Designing a minibinder against Q9ZU90

The target is the protein with UniProt accession Q9ZU90.

Target sequence: MKTELEEEEEEEWRSVHEVLLIVLPYLHSLFELLSMIRVSRSLRDAIRDETALWTKLVIEPPLSSRLTDDILSEFSSKSAGKLKTLILRQCLMVTNKGLRRVVDANPLITKIIVPGCSGLTPEGIMECVESLSKNNHKLETLHINGVNGFTKQHLSALYTYLSSEGTIDLEVCPKCDEVRMIPSCSRESCNQKQRKCRGCWLCIPRCAECAVCLVGSDTESQEAACGNDDVLCLECWLVLPKCRFCNKPYCTNHSSRRHEIAITDAASRPSFECEACYYRAGTNPYEVDYQI

Starting binder: TDQERINDYMQEANELQDEGNYELAVLMFFLAILISREHNDKTMVAQIYNRLATLFSQMGNHELAIWWYMFALDVAEELGDQEMYQDVRDELERIKSQHE

Predicted starting complex, target first:
């Protein structure tokens, strides 16, 4: 018969393990998992021992800036070849070689989501997808927006390797005939097909935050702090935090460019300085033109 | 109700943290996060991020504590909750000044 101490330890371990199994499928990123590993040796060991928990690997900012091919291989190896979903957001240091290693070690992958991974090329993506297609395996999802240089030939070839319901986040733009991401527009008039706003970011002026089109405009576009002539619809402009000095907001994707300002008045809203205002003030911060 | 479940998880997590049972405390905080995200309760999410930051600070992992505080600040700024933002910022600056 088990002793009272053994029963208490067994119940505590099973309770931790049971809760861990509930939580792990809902973790958003590797950062959350790595945080748990740092809590205790018991959690670290439980996570290490449960290879089935590693069927989804998500790496996104801030960790994505530190992810090399070798580190990616180390984390993917914890799945023991059972990885099904790979999500790498803005992992600039990952190359075709690093992605190929993961794909070769994980033949069950059905979802590859690599937005903003500019170290990848169309040829590297093609090689990975071709490798996965062996043994009658079909990729279901391929999100490659931000990988430069895709052609119509690449897109056509990629679709031969996907399942019949498989999706790619790029398509041929009906306005410029280039392979681009074509955003959805939530504007009600566009949903009714009375206005054709189907086109890529270069062909259709759009809100940098919500992607609604700004053509035939009942709504004036508003200038964003993001640069590159990015604009916002009025609705997004009104709700986004603004630079203290120029009153321009960043879109959510560029919010990391904010320079936080120390708050000395508890009644003040949190505020920031945009890059343009920050660097303009950096040469003489006390003599920047605060007039108007 | 789901709000009662969140409150129960948070209370249990706080008690476990006070007892030094960090592994169950972290898991209870994440259970509360799951429900809070499902209901788009960003105020609760920010509060839980702040609690996770204090937990890692208590464990001596100040780098993770800073990251969790920064996540809480991001959500508080999105909400426009100046009191929450200032409270989290004060804790973040305290941790940074103690470990320079």
């Amino acid at each position: 018969m088990k002793t009272e101490l053994e029963e208490e330890e067994e119940e505590e371990w099973r309770s931790v393990h049971e809760v861990l199994l509930i939580v792990l499928p809902y973790l958003h990123s590797l950062f959350e998992l790595l945080s748990m590993i740092r809590v205790s040796r018991s959690l670290r060991d439980a996570i290490r021992d449960e290879t089935a928990l590693w069927t989804k690997l998500v790496i996104e900012p801030p960790l994505s800036s530190r992810l090399t091919d070798d580190i990616l291989s180390e984390f993917s190896s914890k799945s023991a070849g059972k990885l099904k979903t790979l999500i790498l957001r803005q992992c600039l240091m990952v190359t075709n070689k690093g992605l190929r290693r993961v794909v070769d070690a994980n033949p069950l992958i059905t979802k590859i989501i690599v937005p903003g991974c500019s170290g990848l090329t169309p040829e590297g993506i093609m090689e990975c997808v071709e490798s996965l297609s062996k043994n009658n395996h079909k990729l279901e999802t391929l999100h490659i927006n931000g990988v430069n240089g895709f052609t119509k030939q690449h897109l056509s070839a990629l679709y031969t390797y996907l399942s019949s319901e498989g999706t790619i986040d790029l398509e041929v733009c009906p306005k410029c005939d280039e392979v681009r991401m074509i955003p959805s527009c939530s504007r009600e008039s566009c949903n009714q097909k009375q206005r054709k706003c189907r086109g890529c970011w270069l062909c259709i002026p759009r809100c940098a935050e919500c992607a609604v089109c700004l053509v035939g405009s009942d709504t004036e576009s508003q200038e964003a702090a993001c640069g590159n002539d990015d604009v916002l619809c009025l609705e997004c402009w009104l709700v986004l935090p603004k630079c203290r000095f120029c009153n321009k907001p960043y879109c959510t994707n560029h919010s990391s460019r904010r320079h936080e300002i120390a708050i000395t008045d508890a009644a003040s809203r949190p505020s920031f300085e945009c890059e343009a205002c920050y660097y303009r003030a950096g040469t003489n911060p006390y003599e920047v033109d605060y007039q108007i | 109700t789901d709000q009662e479940r969140i409150n129960d998880y948070m209370q249990e997590a706080n008690e476990l943290q006070d007892e030094g049972n960090y592994e169950l405390a972290v898991l209870m905080f994440f259970l509360a996060i799951l429900i809070s995200r499902e209901h788009n309760d960003k105020t609760m999410v920010a509060q839980i991020y702040n609690r996770l930051a204090t937990l890692f600070s208590q464990m001596g992992n100040h780098e993770l504590a800073i990251w969790w505080y920064m996540f809480a600040l991001d959500v508080a700024e999105e909400l426009g909750d100046q009191e929450m933002y200032q409270d989290v910022r004060d804790e973040l600056e305290r941790i940074k000044s103690q470990h320079e």

Nothing here is measured: all structures and effects on binding are computed predictions.

Problem: Binder Tyr22 grazes target Val39, binder Val26 packs against it, and binder Trp67 rests on target Phe31 and Pro62. Is binding preserved in the Tyr22Ile/Val26Ile/Trp67Tyr variant?

Solution: No, predicted binding is reduced, so the starting design stays. The variant cannot be placed reliably on the target, leaving the cause unclear.

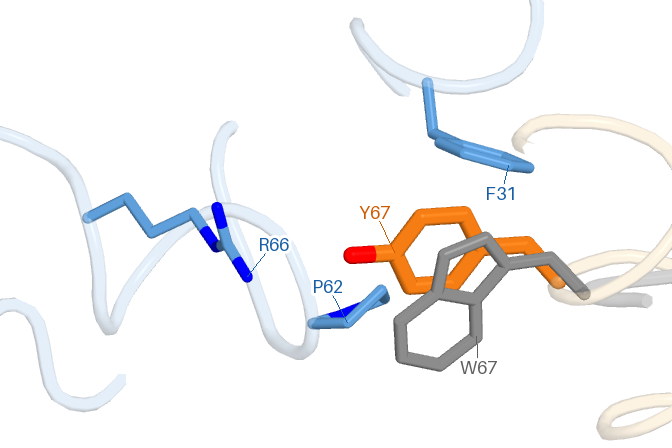
Trp67Tyr beside target Phe31, Pro62 and Arg66, with the old side chain gray, the new one orange and target residues blue. Throughout, dashed lines are the polar contacts of just the one model drawn; only those that persist from model to model count as bonds in the text.

Problem: Binder Phe30 nestles among target Val23, Leu27, Glu32 and Met36, while binder Tyr85 hydrogen-bonds to target Glu260. Is Phe30Met/Tyr85Ile neutral for binding?

Solution: No, it is predicted to be detrimental and is dropped. No trustworthy complex emerges, though losing either aromatic side chain could be responsible.

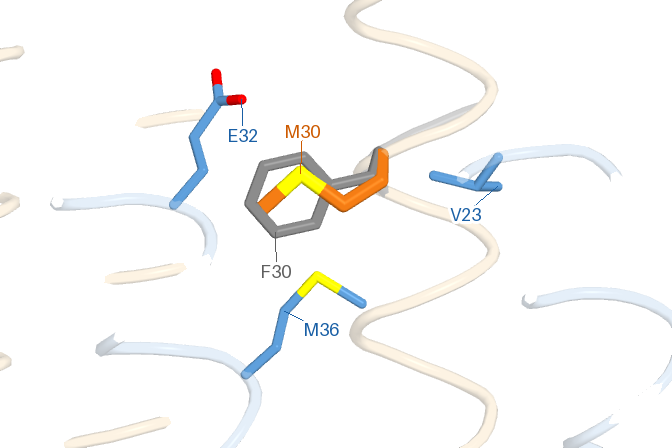
Phe30Met near target Val23, Glu32 and Met36, with the old binder laid onto the new pose.

Problem: Glu77, in the binder's fourth helix, only brushes target Arg258. Can I order Glu77Thr without worrying about losing binding?

Solution: Yes, predicted binding improves greatly, making this the best design so far. Thr77 packs against target Pro241, and binder Gln82 reaches target Ala266. A small, uncharged side chain may settle here more easily than glutamate, which is costly to shield from water.

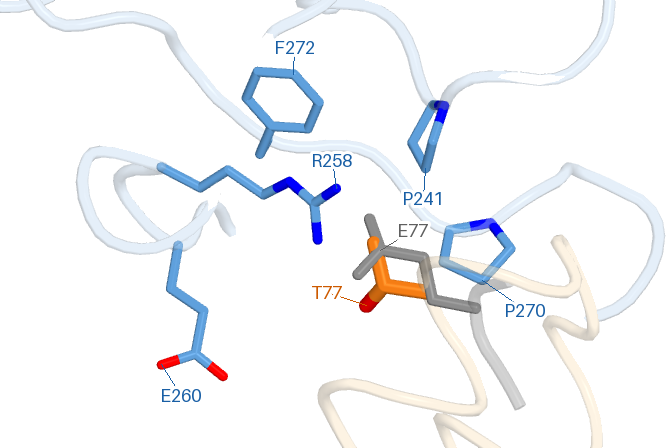
Glu77Thr with target Pro241, Arg258 and Glu260.

Problem: Binder Leu34 lies against target Tyr26, and binder loop residue Asp81 skims target Pro270. What does Leu34Ile/Asp81Phe do to binding?

Solution: Nothing notable is predicted, and neither edit is kept. Ile34 adds target Val23, while Phe81 still hardly reaches the target. Binder Tyr85 loses its hydrogen bond, perhaps offsetting any gain.

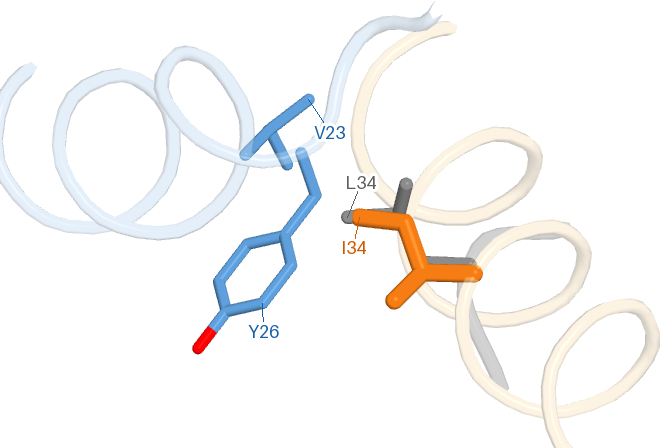
Leu34Ile beside target Val23 and Tyr26.

Problem: Leu64, in the binder's fourth helix, touches target Phe31, Ser35 and Arg38. Rate Leu64Phe: helps, hurts, or neutral?

Solution: Neutral in the prediction, so leucine stays. The ring also reaches target Leu34, but binder Arg89 loses its salt bridge to target Glu260, possibly an even trade.

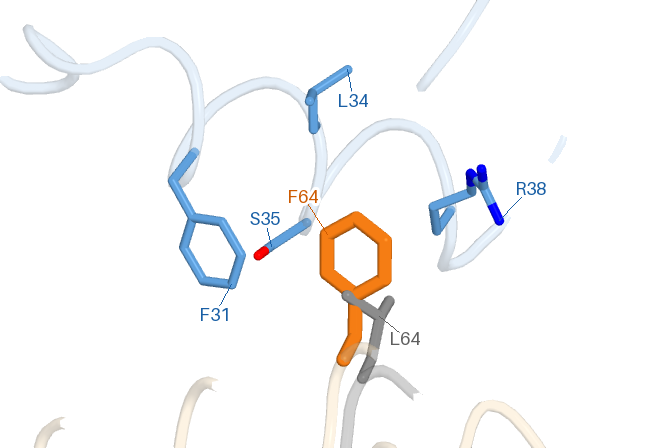
Leu64Phe among target Phe31, Leu34, Ser35 and Arg38.

Problem: Gln82, in the binder's fifth helix, lies along target Ala266, Ser268, Arg269 and Pro270. Is binding preserved in the Gln82Glu variant?

Solution: Yes, predicted binding is essentially preserved, but the edit is not adopted. Glu82 trades the Ala266 contact for a hydrogen bond to the backbone of target Arg269. Similar shape may matter more here than charge.

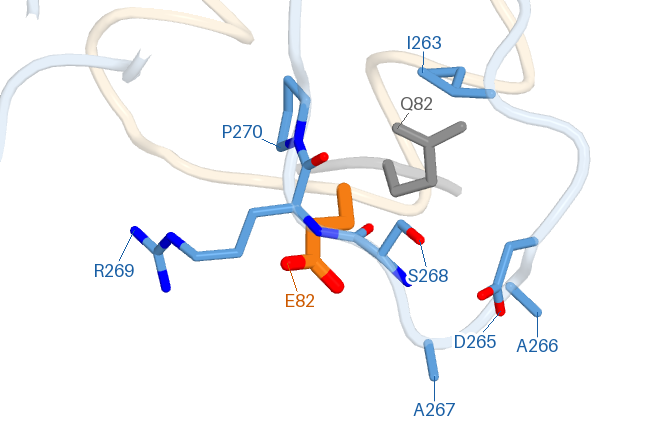
Gln82Glu alongside target Ala266, Ser268, Arg269 and Pro270.

Problem: Binder Met70 has no stable target contact, binder Thr77 meets target Pro241, and binder Tyr85 engages target Glu260, Ile263 and Pro270. Is Met70Glu/Thr77Glu/Tyr85Ile neutral for binding?

Solution: No, it is probably detrimental to predicted binding and is discarded. None of the new residues holds a target contact, and binder Arg89 loses its salt bridge. Undoing Glu77Thr is a plausible cause, though the other edits may contribute.

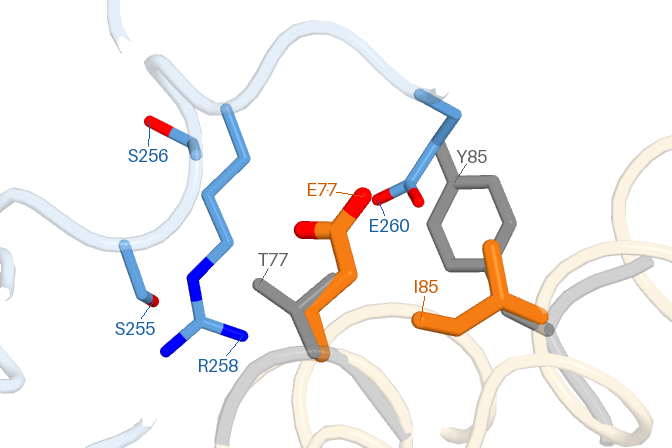
Thr77Glu/Tyr85Ile near target Ser255, Ser256, Arg258 and Glu260, with the old binder laid onto the new pose.

Problem: Leu34, in the binder's second helix, touches target Tyr26, while binder Leu55 has no lasting target contact. Can I order Leu34Phe/Leu55Ala without risking binding?

Solution: Yes, binding is expected to improve, and both edits join the best design so far. Phe34 spans target Tyr26 and Leu27, while Ala55 stays off the interface. The larger ring likely covers this hydrophobic patch better, although the trial does not separate the edits.

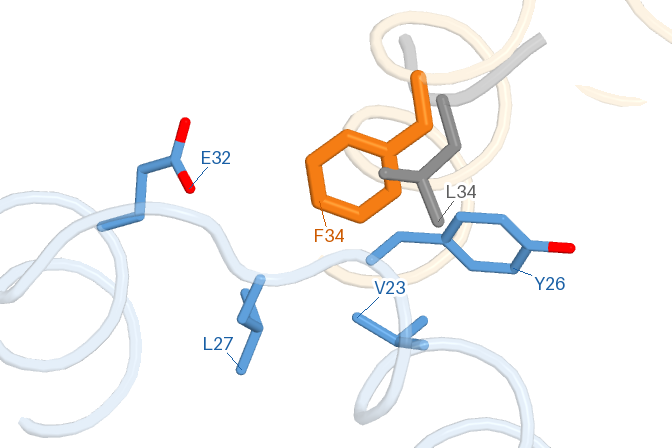
Leu34Phe with target Val23, Tyr26, Leu27 and Glu32.

Problem: Binder Met59 leans on target Val39, and binder Met84 has no consistent target partner. What does Met59Leu/Met84Thr do to binding?

Solution: Modelled binding holds steady, and both methionines stay. Leu59 keeps the Val39 contact and Thr84 makes none, suggesting that either hydrophobic residue serves at position 59.

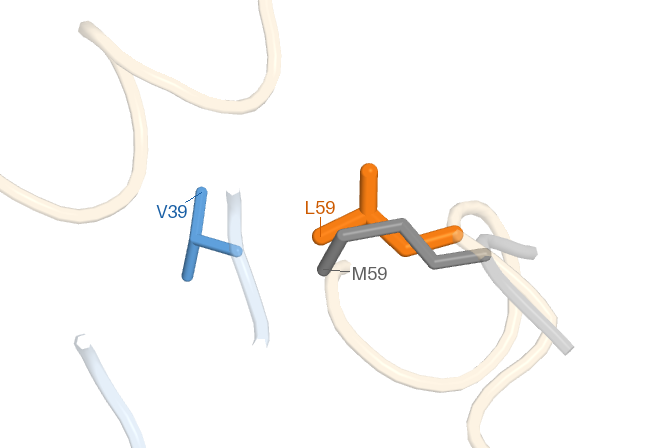
Met59Leu beside target Val39.

Problem: Binder Leu64 and Trp67 share target Phe31; the first also touches target Ser35 and Arg38, the second target Pro62. Rate Leu64Phe/Trp67Tyr: helps, hurts, or neutral?

Solution: Neutral, as computed, and the pair is set aside. Phe64 again adds target Leu34, and Tyr67 keeps both of tryptophan's partners. The smaller ring seems adequate, so Trp67Tyr alone may not explain the first trial.

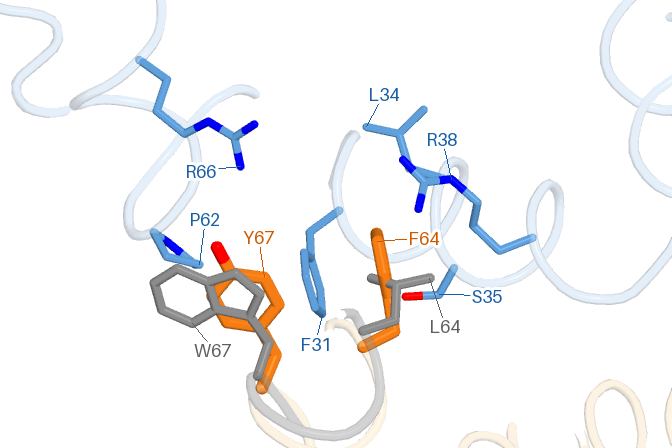
Leu64Phe/Trp67Tyr with target Phe31, Leu34, Arg38 and Pro62.

Problem: Asn14, in the binder's first helix, makes no persistent target contact. Is binding preserved in the Asn14Lys variant?

Solution: Yes, predicted binding is essentially unchanged, presumably because Lys14 also sits off the interface. The edit is not kept. Binder Thr77 shifts from target Pro241 to Arg258, hinting that its proline contact is dispensable.

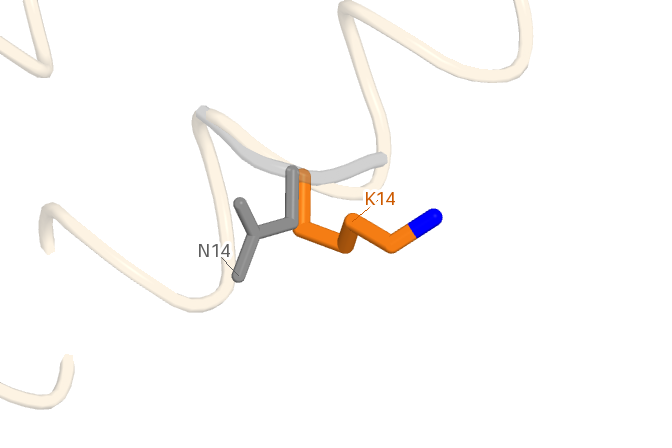
Asn14Lys, with no target residue close enough to draw.

Problem: Binder loop residue Asn61 grazes target Arg38, binder Leu64 meets target Phe31, Ser35 and Arg38, and binder Phe71 covers target Phe31 and Pro62. Is Asn61Glu/Leu64Phe/Phe71Leu neutral for binding?

Solution: No, it is predicted to be beneficial and becomes the best design so far. Glu61 forms a salt bridge with target Arg38, Phe64 adds target Leu34, and Leu71 retains only target Phe31. Since Leu64Phe alone is neutral, the charge pair is an attractive explanation, but no trial isolates it.

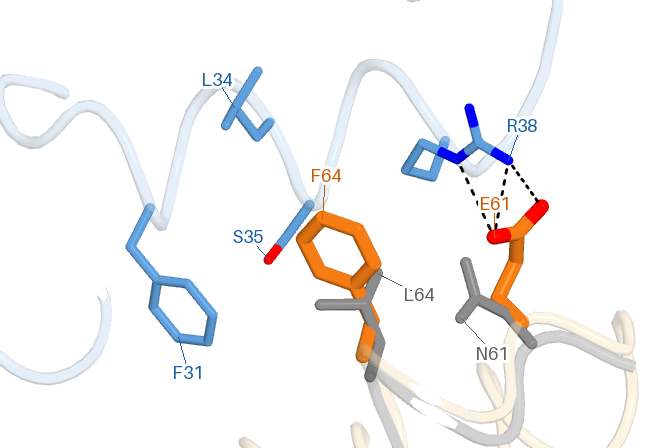
Asn61Glu/Leu64Phe with target Phe31, Leu34, Ser35 and Arg38.

Problem: Gly80, in a binder loop, scarcely reaches target Arg269 and Pro270. Can I order Gly80Leu without worrying about losing binding?

Solution: Yes, binding is expected to hold steady, though glycine is retained. Leu80 reaches target Pro241, but extra packing there apparently adds little.

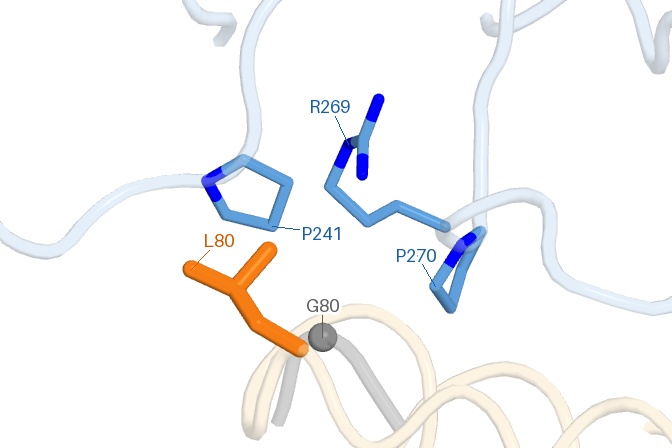
Gly80Leu near target Pro241, Arg269 and Pro270.

Problem: Binder Phe64 sits against target Phe31, Leu34, Ser35 and Arg38. What does Phe64Tyr do to binding?

Solution: Nothing notable is predicted, so phenylalanine stays. Tyr64 has the same partners, suggesting that its hydroxyl is tolerated without contributing.

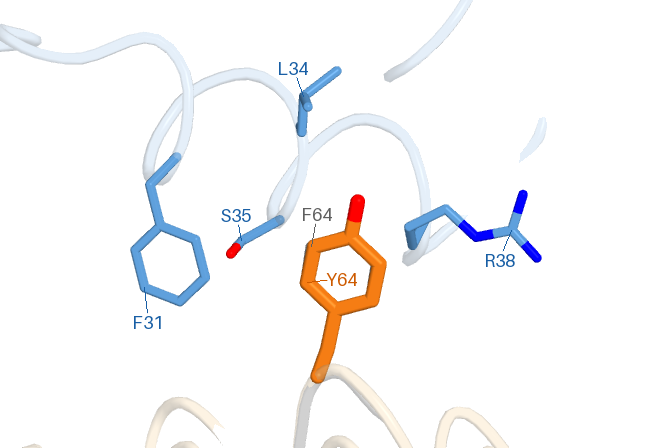
Phe64Tyr among target Phe31, Leu34, Ser35 and Arg38.

The best design overall carries Leu34Phe/Leu55Ala/Asn61Glu/Leu64Phe/Phe71Leu/Glu77Thr. It has a confidently modelled interface and is predicted to bind far better than the start.

Final binder: TDQERINDYMQEANELQDEGNYELAVLMFFLAIFISREHNDKTMVAQIYNRLATAFSQMGEHEFAIWWYMLALDVATELGDQEMYQDVRDELERIKSQHE

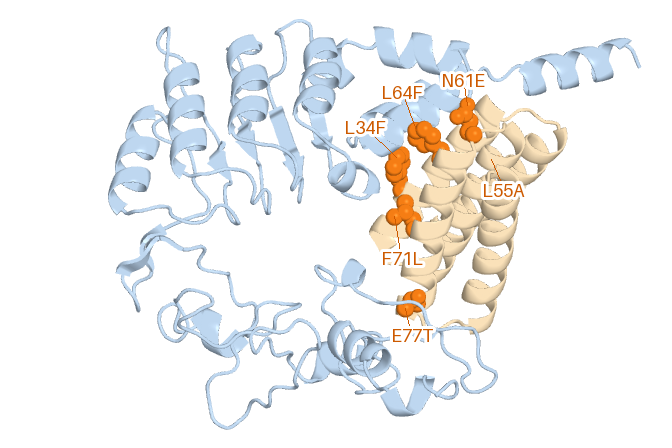
The final complex, with the target pale blue, the binder pale orange and side chains that differ from the start as orange spheres.

The predictions favor a binder that covers the target's helices with hydrophobic side chains. Binder Leu24, Leu27, Phe30, Leu31 and Phe34 line the surface formed by target Val16, Val19, Val23, Tyr26 and Met36. Binder Val26, Phe56 and Met59 surround target Val39, while binder positions 64, 67, 68 and 71 gather around target Phe31. Leucine, phenylalanine and tyrosine all serve at position 64. Complementary charges accompany this packing: binder Arg37, Glu61, Glu63 and Arg89 pair with target Glu32, Arg38, Arg66 and Glu260, respectively.

The clearest predicted preference is for small, neutral threonine over glutamate at binder position 77. The predictions also argue against Tyr22Ile/Val26Ile/Trp67Tyr and for keeping binder Phe30 and Tyr85, although that evidence comes only from combined edits.